# A nanobody against a Neisseriales Nudix hydrolase domain

Target, a Nudix hydrolase domain-containing protein from Neisseriales: MISVDIAGTRFNLRAAAIIEHEGKVLLHRLIRDDFWTLPGGRVEPDEEAPQTVEREIFEELGETVRCGEMVMLIENFFTAGGQRNHELGLYFQVHLAAGSALPSRATPFAIEDGGARLEFDWFSREQLGELRILPQPMKDMLISEDRSLRHVINRE

Starting binder, a nanobody (VHH) of 122 residues: EVQLVESGGGLVQPGGSLRLSCAASGFTFSDYVMAWYRQAPGKGRELVAGITWSSFAHYADSVKGRFTISRDNAKNTLYLQMNSLRPEDTAVYYCAASKTGNFRYEEGLDYWGQGTLVTVSS

Backbone model:
Amino acid sequence: MISVDIAGTRFNLRAAAIIEHEGKVLLHRLIRDDFWTLPGGRVEPDEEAPQTVEREIFEELGETVRCGEMVMLIENFFTAGGQRNHELGLYFQVHLAAGSALPSRATPFAIEDGGARLEFDWFSREQLGELRILPQPMKDMLISEDRSLRHVINRE
Amino acid sequence: EVQLVESGGGLVQPGGSLRLSCAASGFTFSDYVMAWYRQAPGKGRELVAGITWSSFAHYADSVKGRFTISRDNAKNTLYLQMNSLRPEDTAVYYCAASKTGNFRYEEGLDYWGQGTLVTVSS
């Protein structure tokens, strides 16, 4: 995965999936975290970001999804656990395959991922305003109806 | 008239290699997920490998590291490179396709080829 320490900063390349169904969007969180974010993961060396999206959703959810258009690129600068992070996040619109069982799956549900538990749930646009969702520009994009591609810089 | 035509099967010794091809016609190839399934004598059909629209590839545990699935959208062809073959790999190998289905499940695949026999025997 592309996550490396460079001069005291952790650089990450991340791709994330906007999965929507009947006016709701799928979010996940580490079960102990107080914030939600989009499903996704770090890009692997020599992997295209659409492949990352399709791979991560298959690995985490068992779903074959088609990655669509990129709708946001975020340069995200933050500190977590005393570690400075510089993250380039690529955000894609994704549509579920016809016949996907994911929308009918009882929520919230949890999976094991690398020794941590991930919780998944569906949220309407009205509910998003009440949640802590990071990074903030991604939350703002999810609440809006505008899916024009944007480049955004976020410093925390 | 969708057609999937497999080729490249045959008899090979343990440790040998084969490359299977699947020529596709009658649909827009790049719009489909593709898969290889196999059926050994007396057993059900099982997934060997699947490949998505973006060329993300997934493998059954039994073939990881030995088999490589690939697709050439310009040639409408799916491939399976099989290395380090074992007697347990003996089966009829099927090419399969779905526009919207999950290749993980046999029921999610809409079109199937006739199969090509691979025999791994000393």

The site spans a target helix carrying P50, Q51, E54, R55 and F58, and the loop from G62 to V65, which leads into a strand at R66. A second loop, L96 to A98, lies alongside. Numbering runs sequentially along each chain and follows no antibody scheme. Every structure and every verdict on binding here comes from computation rather than experiment.

In the starting design, the binder's CDR2 covers the helix: T52 and S54 hydrogen-bond to target E54, F56 lies against target R55 and F58, and H58 also meets F58. Binder W53 rests on target T64, V65 and R66. From CDR1, D31 forms a salt bridge with target R66, while from CDR3, F103 and R104 reach target F58. Each mutant is made from the running best and compared with it.

## The aromatic contacts and their neighbours

Computed against the starting design, F103L is strongly negative for binding. The binder's F103 sits against target F58, and with leucine in this CDR3 position no reliable bound arrangement emerges. Leucine is hydrophobic but smaller and not flat, which suggests that the ring itself matters. F103 stays.

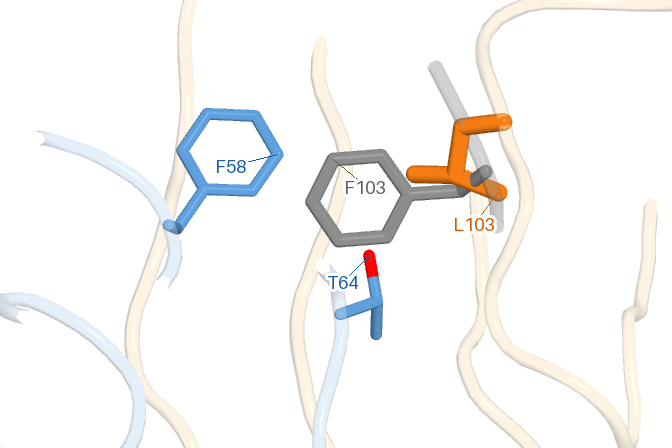
F103L, laid onto the earlier design's pose, with the old side chain in gray, the new one in orange, and target F58 and T64 in blue. The close-ups each come from a single predicted structure, whose polar contacts are dashed; the text follows the consensus of the predictions, so the two can differ.

W53G is evaluated for its effect on binding, and the prediction is very unfavorable. This CDR2 tryptophan spreads across target T64, V65 and R66, whereas the glycine mutant cannot be placed on the target with confidence. Removing a broad side chain and loosening the backbone could both contribute. The edit is dropped.

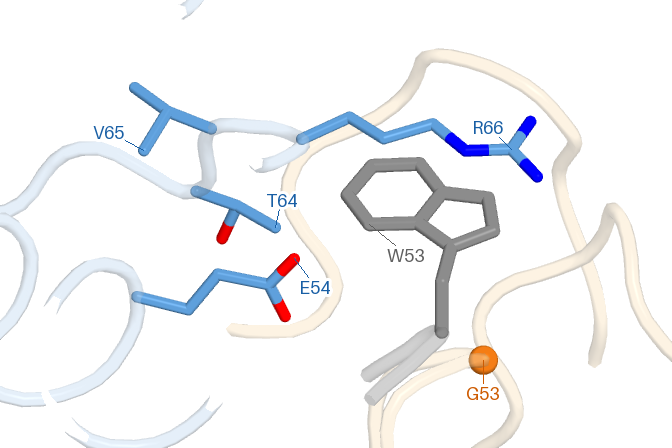
W53G, superposed on the earlier design's pose, with target E54, T64, V65 and R66.

In the R104L mutant, the binder's predicted hold on the target is much stronger. The CDR3 arginine touches target F58 and G62; leucine touches only F58, and binder S54 loses a backbone hydrogen bond to target Q51. The gain therefore comes with no added contact. A plausible reading is that a compact, uncharged side chain suits the surface of F58 better than a long one whose charge is costly to shield from water. This mutant becomes the running best.

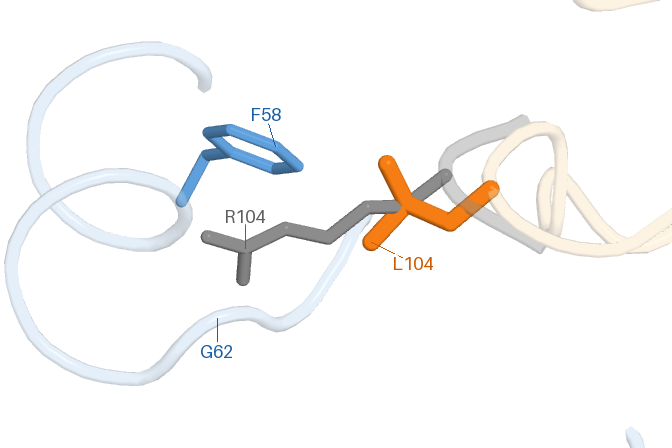
R104L beside target F58 and G62.

Computed against the running best, W53P with G101S is strongly negative for binding. Beforehand, binder W53 covers target T64 to R66, and the backbone of binder G101 hydrogen-bonds to T64. Afterwards there is no dependable model of the complex. Losing the tryptophan may be enough, as W53G suggests, but serine could also disturb the CDR3 backbone, and the effects cannot be separated. Neither edit is kept.

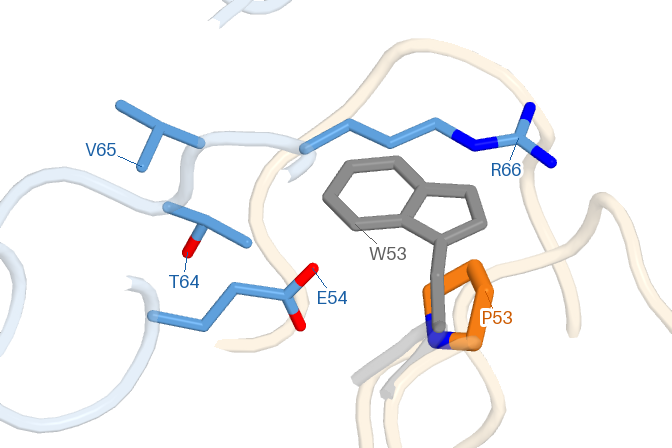
W53P, laid onto the earlier design's pose, with target E54, T64, V65 and R66.

## The target's loops and the binder's CDR3

V33L and T100S are evaluated together, and the predicted effect on binding is favorable. In CDR1, V33 only grazes target T64, while the longer leucine settles against it. In CDR3, T100 brushes target A97 and A98, while serine makes closer contact with A97. Binder N102 also gains a hydrogen bond to the backbone of target G62. More reach at one position and less bulk at the other may seat the loops better, though neither edit can be credited alone. Both enter the running best.

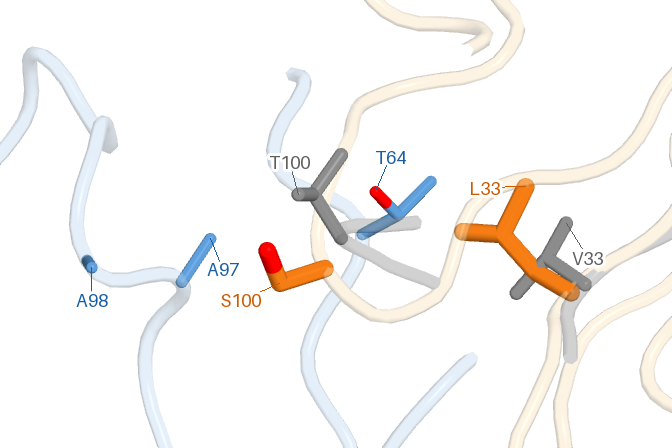
V33L and T100S with target T64, A97 and A98.

In the F103I mutant, the modelled hold on the target is much weaker. Binder F103 now contacts both F58 and T64 of the target, but isoleucine loses F58 and hardly reaches T64. The backbone hydrogen bond from binder G101 to T64 also goes, although binder N102 gains a bond to that threonine. Together with F103L, this implies that a branched aliphatic side chain cannot fill the ring's place. F103 is retained.

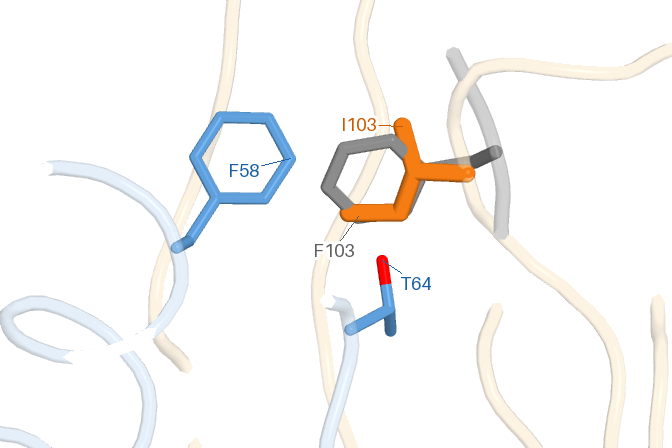
F103I with target F58 and T64.

Computed against the running best, G108S is about flat for binding. Neither glycine nor serine at this CDR3 position makes a lasting contact with the target, so a small polar addition seems to be tolerated. It is not carried forward.

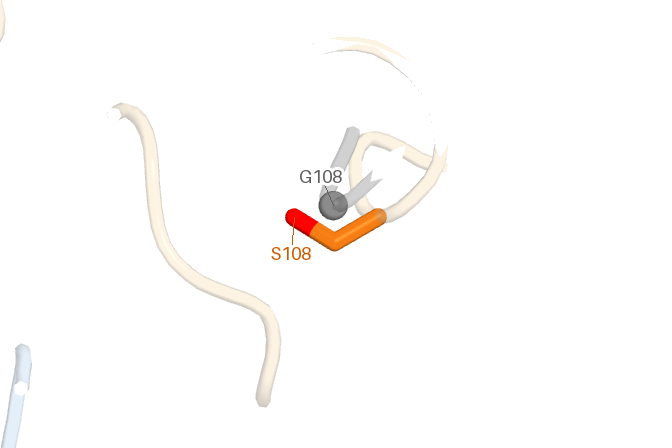
G108S, with no target residue close enough to be drawn.

## The helix face and the flank of CDR3

H58D is assessed for binding, and the computed call is unfavorable. The binder's histidine leans on target F58, and so does the aspartate. The difference probably lies in the chemistry of that contact, since a carboxylate is a poorer partner for a phenyl ring than an imidazole is. The binder keeps H58.

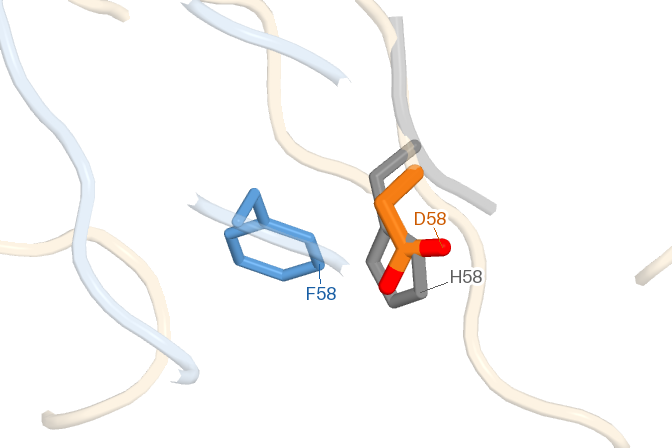
The binder's H58D edit beside the target's F58.

In the K99E mutant, the predicted hold on the target is essentially unchanged. Neither residue engages the target consistently from this spot at the start of CDR3. That even a charge reversal has so little effect suggests the interface depends little on this side chain. The running best keeps K99.

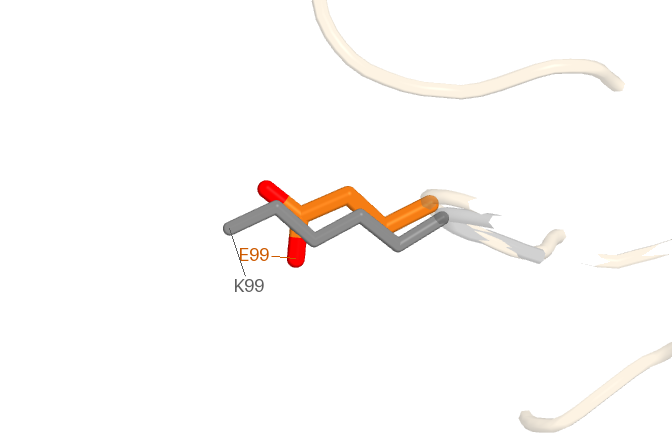
K99E, with no target residue near enough to show.

Computed against the running best, S54L with N102S is negative for binding. Binder S54 touches target P50 and Q51 and bonds to E54 through both backbone and side chain. Leucine touches all three and makes backbone bonds to Q51 and E54, but has no hydroxyl to offer the carboxylate. At binder position 102, serine trades the hydrogen bond to the target's G62 backbone for one to T64.

Elsewhere, binder D31 gains a backbone bond to target R66, and binder L33 loses its packing against T64. The lost polar contacts may outweigh the new ones, but the cost cannot be assigned to either edit. Both are set aside.

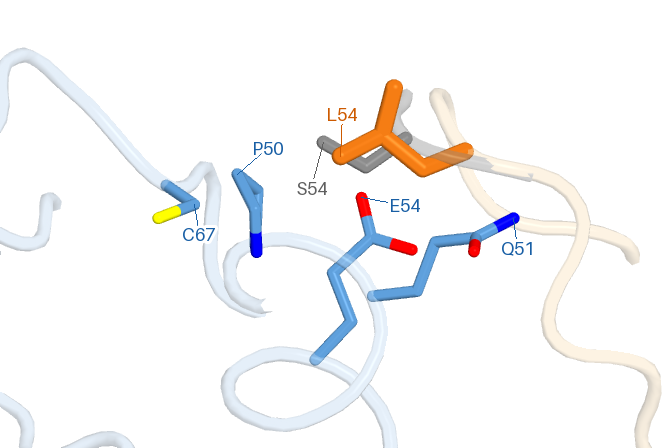
S54L with target P50, Q51, E54 and C67.

F56M is evaluated for binding, and the prediction is very unfavorable. In the running best, binder F56 lies along target E54, R55 and F58, and methionine reaches the same residues. Nearby, binder S54 gains a backbone bond to target Q51 and loses contact with P50. These small shifts do not explain so large a drop; perhaps a rigid ring covers the helix better than a flexible chain. F56 stays.

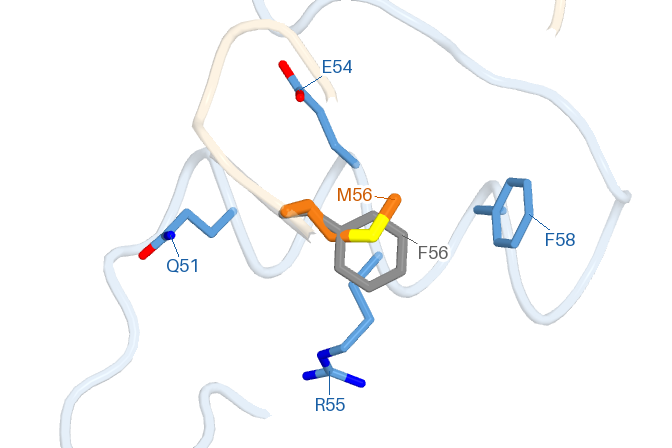
F56M with target Q51, E54, R55 and F58.

In the S100D mutant, the binder's hold is expected to be about the same. Aspartate rests against target A97 just as serine does, so this position appears to accept a short side chain with or without a charge. The edit is not adopted.

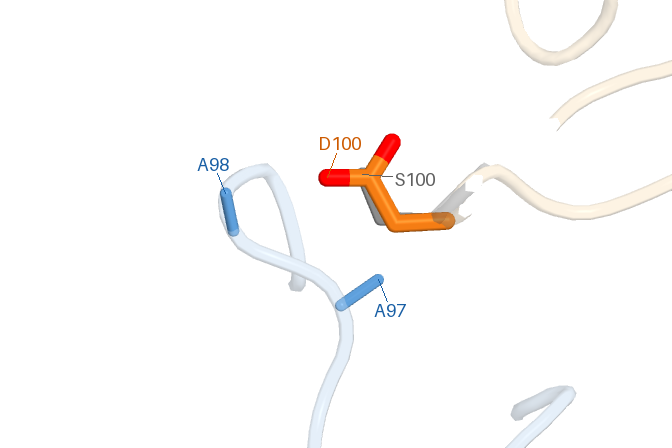
S100D beside target A97 and A98.

## Around target F58 and G62, and within CDR1

Computed against the running best, L104M is roughly flat for binding. Leucine and methionine both contact target F58. Read alongside R104L, this suggests that nonpolar character matters more here than exact shape. L104 remains.

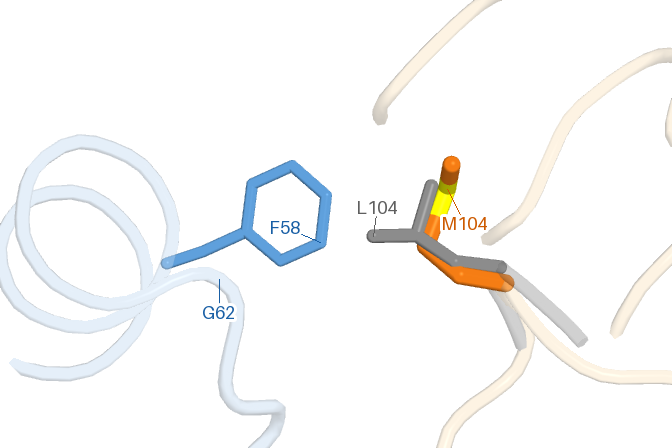
L104M with target F58 and G62.

N102H is evaluated for its effect on binding, and the computed call is unfavorable. Histidine preserves the asparagine's hydrogen bond to the backbone of target G62 and adds contact with T64. The contacts alone do not account for the loss, although the larger ring may fit less comfortably. The binder keeps N102.

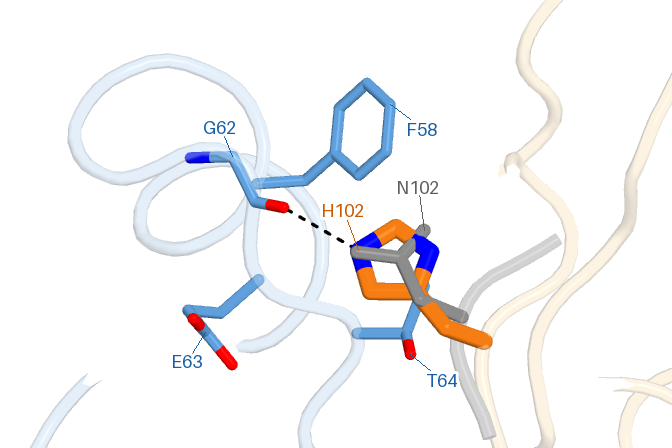
N102H with target F58, G62, E63 and T64.

In the mutant combining F56W and N102P, the predicted hold is much weaker. Tryptophan keeps target R55 and F58 but exchanges E54 for Q51. Proline gives up the hydrogen bond to target G62 and only skims T64. Binder G101 loses its backbone bond to T64 and binder F103 its packing there, while S54 gains a backbone bond to target Q51. Proline may distort CDR3 and tryptophan may be too bulky for the helix, but neither is tested alone. Both are dropped.

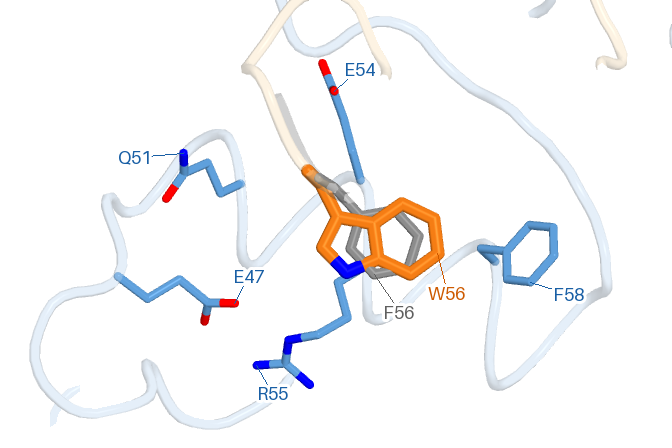
F56W with target E47, Q51, E54, R55 and F58.

Computed against the running best, F29I is positive for binding. Neither residue at this CDR1 position has a persistent contact with the target, so the contacts offer no explanation. This side chain commonly points into a nanobody's core, and changing it may adjust how CDR1 sits. The edit is kept.

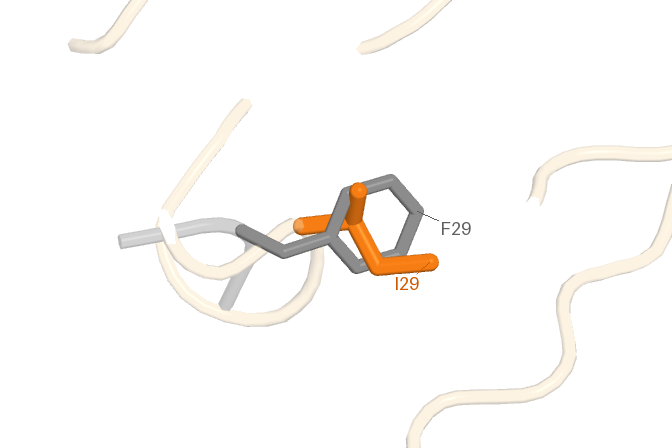
F29I, with no target residue close enough to appear.

## The assembled interface

The overall best design carries F29I, V33L, T100S and R104L. It is predicted to bind far better than the starting design, and its interface is modelled with confidence.

Its sequence: EVQLVESGGGLVQPGGSLRLSCAASGFTISDYLMAWYRQAPGKGRELVAGITWSSFAHYADSVKGRFTISRDNAKNTLYLQMNSLRPEDTAVYYCAASKSGNFLYEEGLDYWGQGTLVTVSS

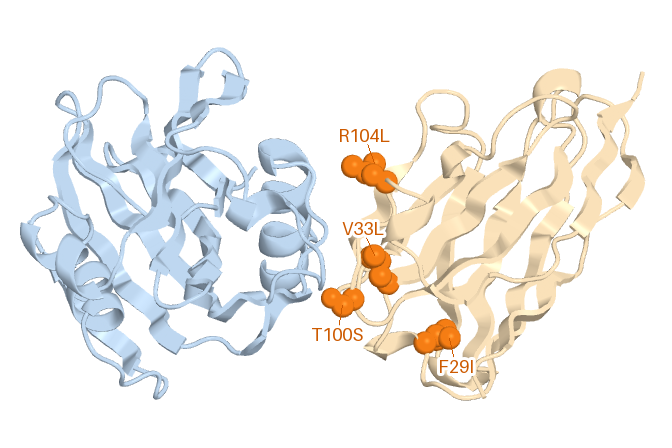
The whole final complex, with the target in pale blue, the binder in pale orange, and the side chains that differ from the start as orange spheres.

## What this target wants from a binder

The predictions favor a binder that surrounds target F58 with rings and nonpolar side chains: phenylalanine at binder positions 56 and 103, histidine at 58, and leucine or methionine at 104. Over target T64 to R66 they favor the broad tryptophan at binder position 53. Binder L33 against target T64 and S100 against A97 are favored as a pair, and I29 appears to help indirectly.

Polar contacts frame this packing in the favored design. Binder T52 and S54 bond to target E54, and D31 pairs with R66, while the backbone of binder G101 bonds to target T64 and N102 to the backbone of G62. Of these binder residues only N102 is edited alone, and T52 and D31 are never varied, so the evidence here is thinner.

The predictions argue against replacing the rings at binder positions 53, 56 and 103 with non-aromatic residues, against aspartate at 58 or arginine at 104 next to target F58, and against histidine at 102. Paired edits that replace S54, G101 or N102 also fare poorly. The binder has more latitude at 99, 100 and 108, where the single edits tried leave predicted binding about the same.